A binder for this site on a barstar (barnase inhibitor) domain-containing protein from Carnobacteriaceae faces a mixed chemical problem. Nonpolar and aromatic side chains from a helix and nearby strands lie beside amides and exposed backbone. A 63-residue minibinder must cover the greasy parts while finding partners for the polar groups it takes out of water.

Target sequence: MKNKIYYVTSKQWEFVYNNMNKDNLMYFEIDGKEIQTVHAFIDAMIETFRLPDEHRYRFTEPERINGTNWPAFRDRMTDLLWFDDWTAPICFVIKNFSQFIVETKSDREHANDSEYIRDKEYIMWNFEEVILPFWEEEIEQIVVGGEKRVFNVYCVD

Starting binder sequence: MPEKSPREIFEILYQENSNGIKTLDEMTNLYRRIAQALKDDGATDDELDDVSDFFLQIVAESQ

Predicted structure:
């Protein structure tokens, strides 16, 4: 089994959620309607996942500052040791995904750059290429006594 | 946003419910519960055949 990002309708999400095992499930949810910038996303993640460190990971203007804040975010999302249960499956839900970070200032400024990755897509890249694979496979190789952990993301509309 | 097929929903639910499952009996019981839920939700016989075929692939890969 692999950790995945799933794109589902609200009706499909309701069916899935009603039929999943909720015992010991760590459930995290953000509302895409309320998140229109990268810094708002980082703030929501700090609150929802209780990310430690008094320093904020958010970007300032322009919406994408530099890569150093993203490495810190990824480091925390591949840690999670401040929770009591280190093996519980994680379900992270982004509600109203079509309204989540529709277009940032950075997106507009780079509209003609074919190599530019839109901020919404870059956020999802962090989960797809770094966070989810860490919990799926890398943790057993890197962390002494580390065990695979289910970490799925649901993008719901 | 494209809707997922019953087989794709089965895949999601199997993954979400299969943590700690080790034996073929456990795998088969999980498959039966999800398939029944899909049937009750309106999945057709052809769609449930697709689900069955996918489960057989899961079993083969666990060997």
């Amino acid at each position: 089994m692999k950790n995945k990002i799933y794109y589902v309708t609200s009706k499909q999400w309701e069916f899935v959620y009603n039929n999943m095992n909720k015992d010991n499930l760590m459930y995290f949810e953000i509302d895409g309607k309320e998140i229109q910038t990268v810094h708002a996303f980082i703030d929501a993640m700090i609150e929802t996942f209780r990310l430690p460190d008094e320093h904020r990971y958010r970007f300032t203007e322009p919406e994408r500052i530099n890569g150093t804040n993203w490495p810190a975010f990824r480091d925390r999302m591949t840690d999670l040791l401040w929770f009591d249960d280190w093996t519980a499956p994680i379900c992270f839900v982004i509600k109203n995904f079509s309204q989540f970070i529709v277009e940032t200032k950075s997106d507009r400024e780079h509209a003609n750059d074919s190599e530019y990755i839109r901020d919404k897509e870059y956020i999802m890249w962090n989960f797809e290429e770094v966070i989810l694979p860490f919990w799926e496979e890398e943790i057993e190789q890197i962390v002494v006594g580390g065990e695979k952990r289910v970490f799925n993301v649901y993008c719901v509309d | 946003m494209p809707e997922k097929s019953p087989r794709e929903i089965f895949e999601i639910l199997y993954q979400e419910n299969s943590n700690g499952i080790k034996t073929l009996d456990e795998m088969t019981n999980l498959y039966r519960r999800i398939a029944q839920a899909l049937k009750d939700d309106g999945a057709t016989d052809d769609e449930l055949d697709d689900v069955s075929d996918f489960f057989l692939q899961i079993v083969a890969e666990s060997q």

All structures and outcomes described here are computed predictions, not measurements. In the starting model, the binder's first helix makes most of the contacts, flanked by its N-terminal loop and second helix.

## Round 1: Ile12Ser

Ile12, in the binder's first helix, rests against the target's Tyr6, Val16 and Tyr154. With serine here, the design scores far below the start. No reliable bound arrangement emerges, probably because a small polar side chain cannot cover this hydrophobic patch.

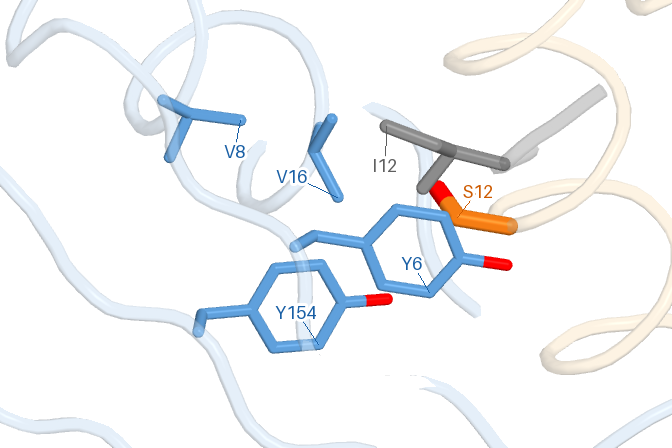
Ile12Ser near target Tyr6, Val16 and Tyr154, with the old side chain gray, the new one orange and target residues blue. Only one of the repeated predictions is pictured each time, with dashes for its possible hydrogen bonds; a bond that most other predictions lack is treated as absent in the text.

## Round 2: Glu16Arg

Binder Glu16 lies against target Met20 and Tyr154 and hydrogen-bonds to Asn152 and Tyr154. Arginine brings a large predicted loss, and the binder's placement becomes uncertain. Its longer, positive side chain may fit poorly, and it cannot accept hydrogen bonds as glutamate does.

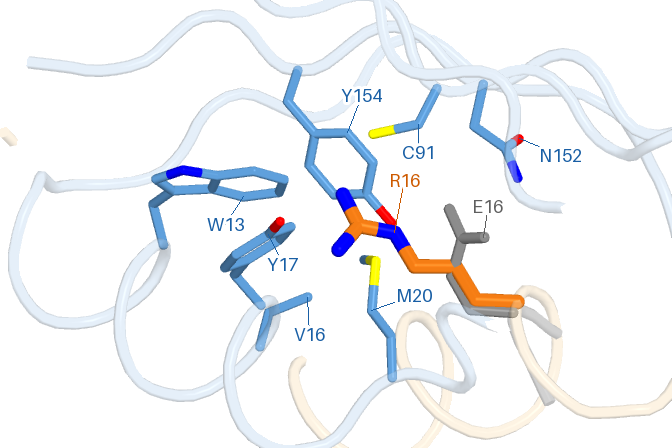
Glu16Arg, laid onto the earlier design's pose, near target Met20, Asn152 and Tyr154.

## Round 3: Leu38Trp

Tryptophan replaces the binder's Leu38, a second-helix residue touching target Phe15. The variant scores far below the start and has no dependable pose. The bulky indole may crowd Phe15 or the binder's own helices.

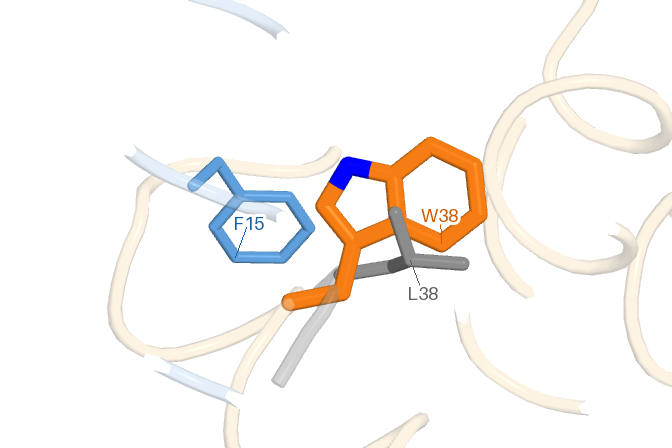
Leu38Trp beside target Phe15.

## Round 4: Ala37Gly

The neighboring binder residue, Ala37, also touches target Phe15. Trimming it to glycine causes a large predicted loss, with no trustworthy model of the complex. Losing the methyl group probably costs both packing and helix stability.

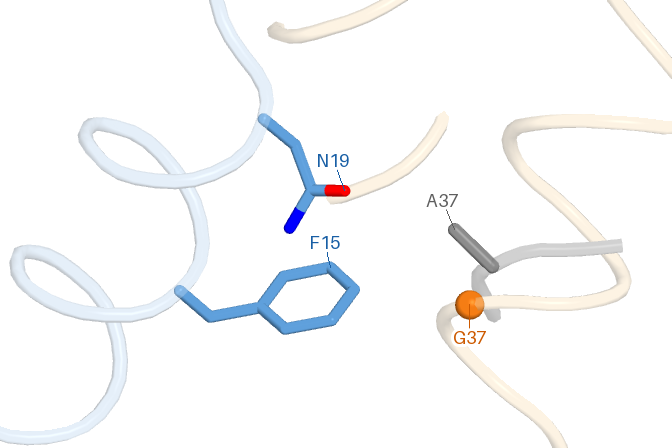
Ala37Gly near target Phe15 and Asn19.

## Round 5: Lys4Leu

In the binder's N-terminal loop, Lys4 contacts target Val8 and hydrogen-bonds through its backbone to target Gln12. The leucine variant scores above the start and becomes the best design so far.

Leu4 keeps both interactions and adds target Tyr6, suggesting that this nonpolar surface prefers a branched hydrocarbon to a charged chain. Other contacts shift too: binder Gln15 picks up target Asn3 and Val150, while binder Ile12 leaves target Val16.

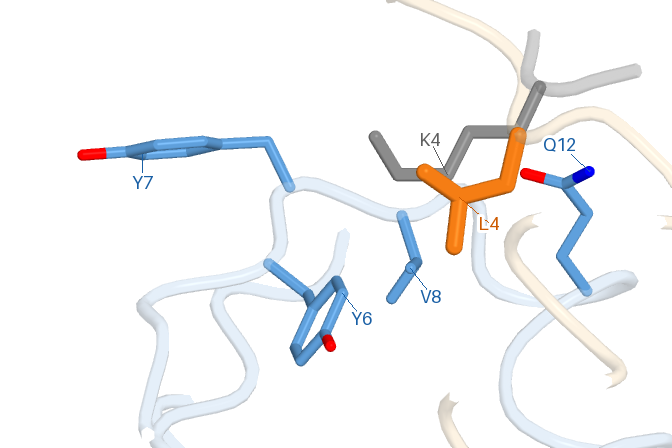
Lys4Leu among target Tyr6, Val8 and Gln12.

## Round 6: Leu13Ile

Binder Leu13, now touching target Val16 and Asn19, is exchanged for its isomer isoleucine. The predicted loss is large. Ile13 retains both partners and reaches target Phe15, but binder Ala37 loses that ring. Branching closer to the backbone may disturb how the two helices sit around it.

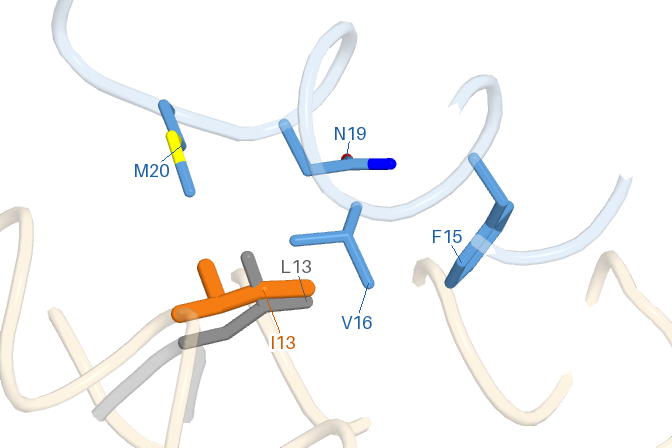
Leu13Ile near target Phe15, Val16 and Asn19.

## Round 7: Leu38Tyr

Binder Leu38, against target Phe15, next becomes tyrosine. This scores far below the best design so far. Tyrosine still touches Phe15, but binder Gln15 loses hydrogen bonds to target Asn3 and Asn152, and binder Ile58 leaves target Met1. Together with tryptophan, this suggests too little room for a large aromatic.

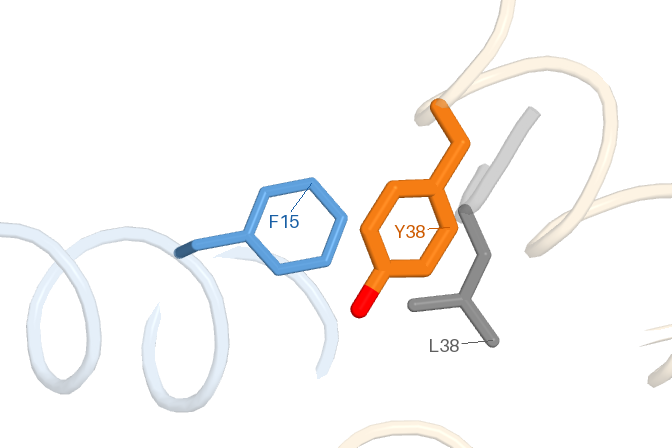
Leu38Tyr beside target Phe15.

## Round 8: Leu4Asn

Asparagine replaces binder Leu4, whose side chain covers target Tyr6 and Val8. The result is a predicted loss. Asn4 keeps the backbone bond to target Gln12 and adds hydrogen bonds to Gln12 and the Tyr7 backbone. These apparently do not repay the lost nonpolar packing, perhaps because water already satisfies such groups.

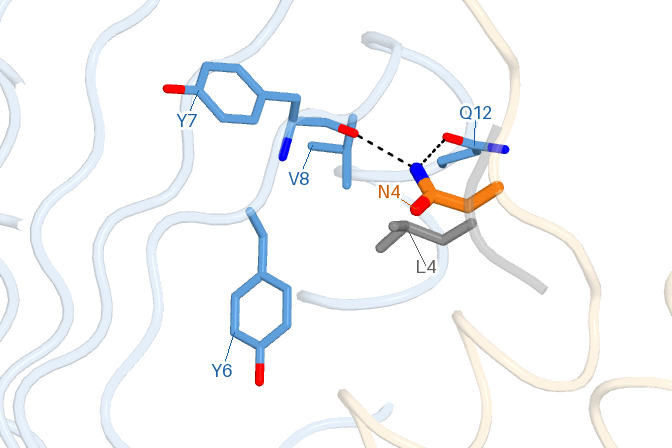
Leu4Asn among target Tyr6, Tyr7, Val8 and Gln12.

## Round 9: Leu4Phe

The same leucine, on target Tyr6 and Val8, is changed to phenylalanine. The design scores far below its parent and cannot be placed with confidence. Hydrophobicity alone seems insufficient, as a rigid ring may be the wrong shape here.

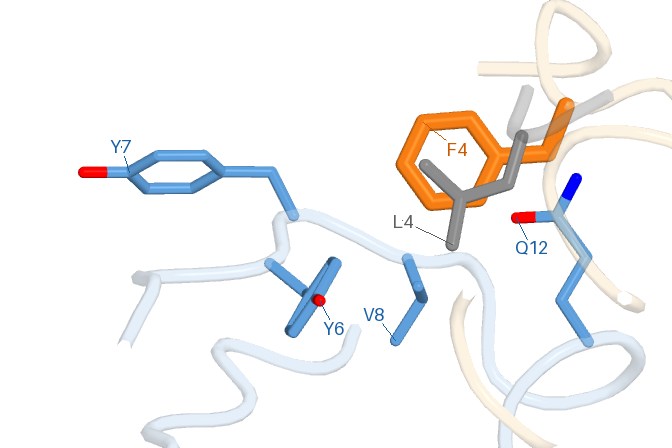
Leu4Phe near target Tyr6, Val8 and Gln12.

## Round 10: Met1Pro

The binder's own Met1 touches target Val8, Thr9 and Asp157. Proline yields a predicted gain and joins Leu4 in the best design so far. Pro1 lies along the target strand at Tyr7, Val8 and Thr9, giving up Asp157. Its compact ring may settle there with less loss of freedom than flexible methionine.

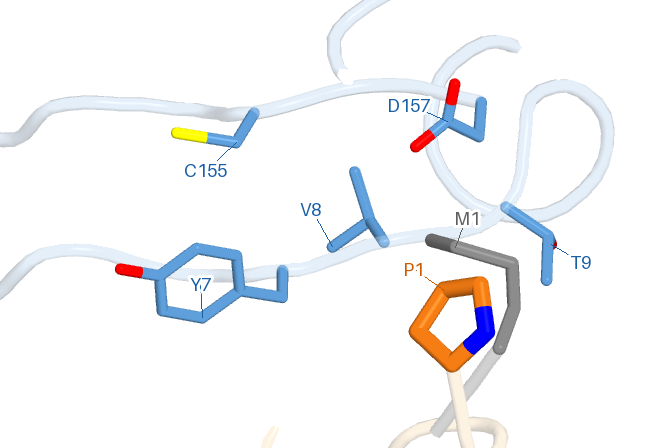
Met1Pro near target Tyr7, Val8, Thr9 and Asp157.

## Round 11: Leu4Gln

Binder Leu4 now contacts target Val8 and retains its backbone bond to Gln12. Substituting glutamine produces a large predicted loss. Gln4 keeps that bond, leans on target Gln12 and bonds to the Tyr7 backbone, but leaves Val8. As with asparagine, polar contacts appear a poor trade for leucine's fit.

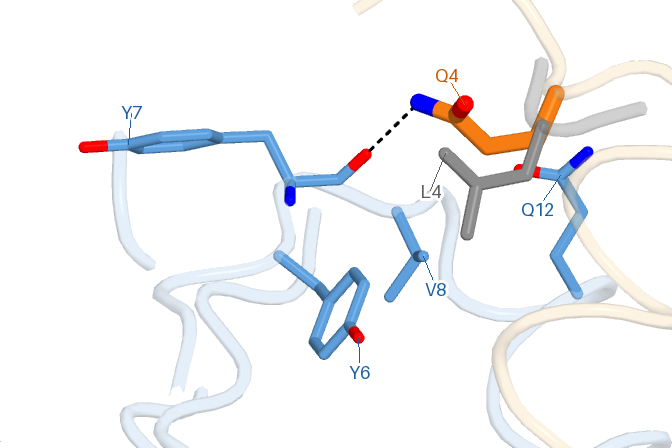
Leu4Gln among target Tyr7, Val8 and Gln12.

## Round 12: Glu16Gln

Binder Glu16, touching target Met20 and hydrogen-bonded to Asn152 and Tyr154, becomes glutamine. This variant scores above the best design so far, and the mutation is carried forward.

Gln16 preserves those interactions and also packs against target Tyr154, while binder Ile9 gains target Val16. A neutral amide has the same reach as the carboxylate and is probably cheaper to bury. Arginine offered neither the matching length nor the neutrality.

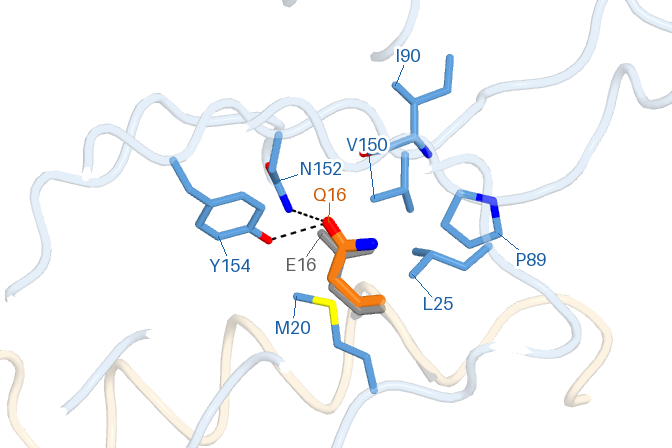
Glu16Gln near target Met20, Asn152 and Tyr154.

## Round 13: Ile9Met

Binder Ile9 sits against Phe15 and Val16 of the target helix. Methionine scores far below isoleucine here. It touches the same pair, although binder Pro1 loses target Val8 and binder Gln16 loses its packing on target Tyr154. The local contacts do not explain so large a drop.

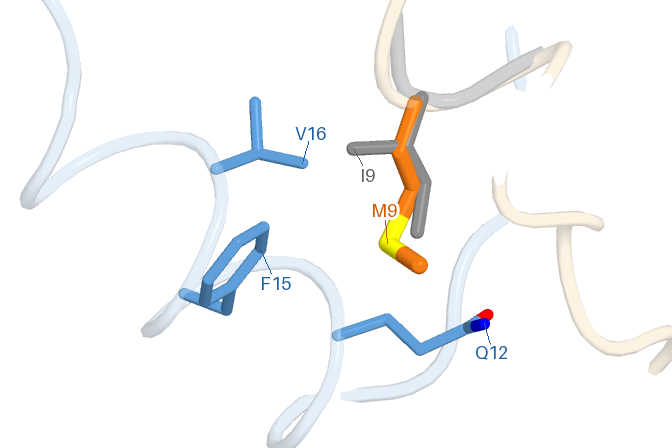
Ile9Met beside target Phe15 and Val16.

## Round 14: Asn17Val

Valine replaces binder Asn17, which touches target Met20 and hydrogen-bonds to the backbone of target Asn19 and Asn21. A large predicted loss follows. Val17 only grazes Asn21, and binder Gln16 parts from target Tyr154. The likely cause is that a hydrocarbon cannot partner this exposed backbone.

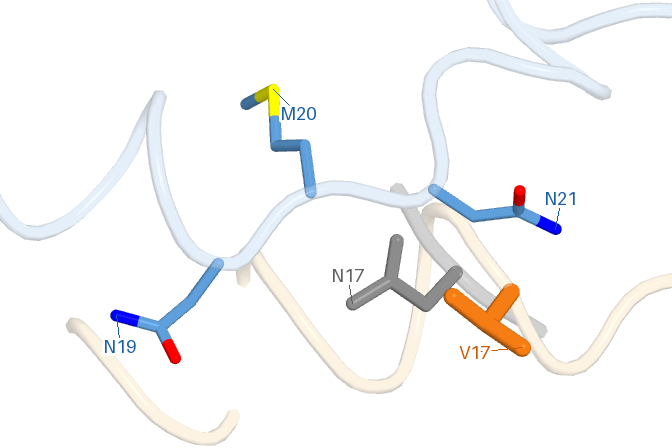
Asn17Val near target Asn19, Met20 and Asn21.

## Round 15: Asn19His

The binder's loop residue Asn19 hydrogen-bonds to target Asn24 and the Thr87 backbone and touches Pro89. With histidine, the design scores about level with the best so far, and asparagine stays. His19 loses target Asn24 but bonds to Thr87 and rests on Thr87 and Pro89, apparently an even exchange.

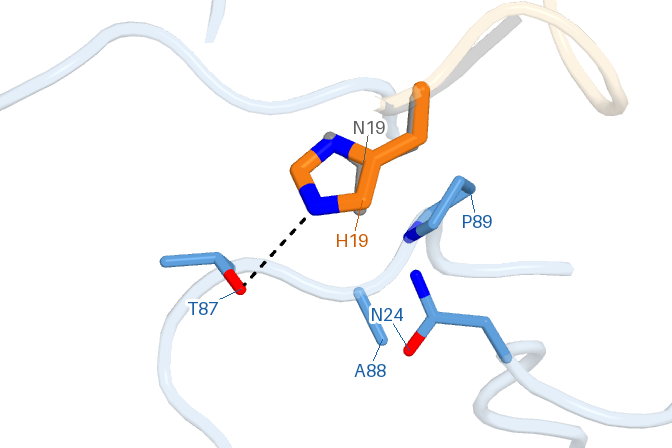
Binder Asn19His near target Asn24, Thr87 and Pro89.

## Round 16: Tyr14Lys

Binder Tyr14 lies against the target's Met1. Mutating it to lysine gives a large predicted loss. Lys14 finds no lasting partner on the target, and binder Ile58 also loses Met1. The ring probably helps form a nonpolar cradle for that methionine.

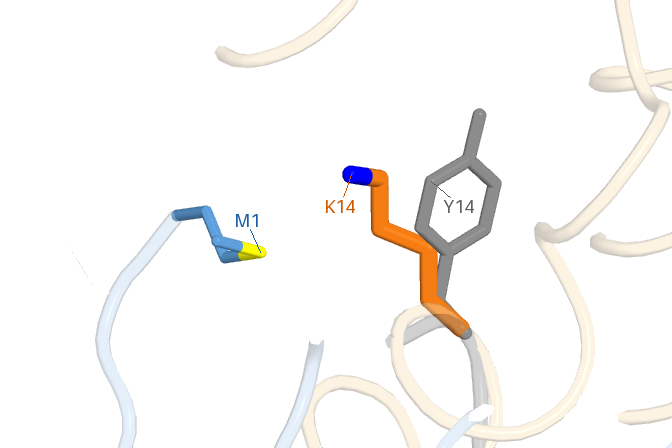
Tyr14Lys beside target Met1.

## Round 17: Glu3Ser

Glu3, in the binder's N-terminal loop, rests on target Gln12. The serine variant scores far below the best design so far. Ser3 hardly reaches Gln12, and binder Pro1 loses target Tyr7 and Val8, so the longer side chain may help position the loop.

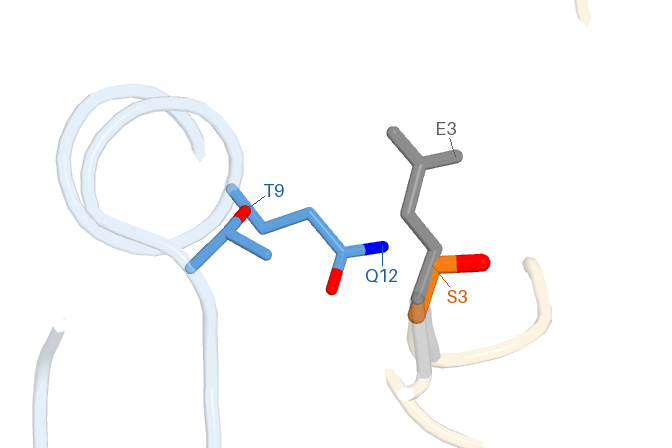
Glu3Ser near target Thr9 and Gln12.

## The resulting design

The best design overall combines Met1Pro, Lys4Leu and Glu16Gln. It scores far above the start, and its interface is predicted with confidence.

Final binder sequence: PPELSPREIFEILYQQNSNGIKTLDEMTNLYRRIAQALKDDGATDDELDDVSDFFLQIVAESQ

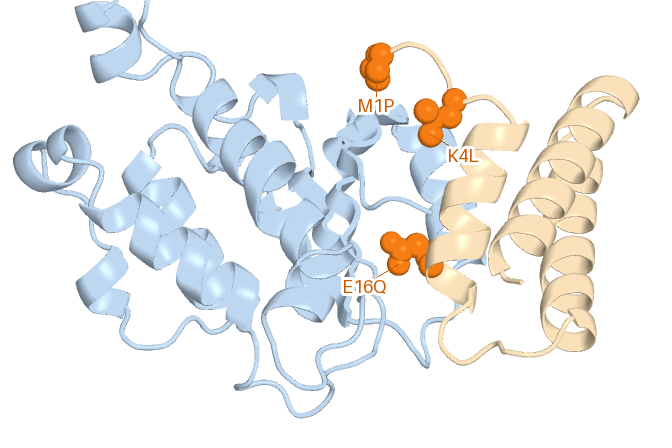
The whole final complex, with the target pale blue, the binder pale orange and side chains that differ from the start as orange spheres.

## What this target wants

The predictions favor closely fitted aliphatic side chains at the center: binder Ile9, Ile12 and Leu13 over target Tyr6, Phe15, Val16 and Tyr154, with binder Ala37 and Leu38 also meeting Phe15. Beside them, they favor neutral amides, with binder Gln16 bonding to target Asn152 and Tyr154, and binder Asn17 to the target backbone.

At the edges, the preferred binder residues are a compact Pro1 and an aliphatic Leu4 against the strand around target Val8, Glu3 against target Gln12, and an aromatic Tyr14 against target Met1. Binder position 19 accepts asparagine or histidine.

The predictions disfavor large aromatics at binder positions 4 and 38, polar side chains at 4, charge at 16, valine at 17, lysine at 14, and shrinking 3, 12 or 37. Even conservative hydrophobic swaps at 9 and 13 bring large predicted losses, suggesting that shape matters here as much as chemical class.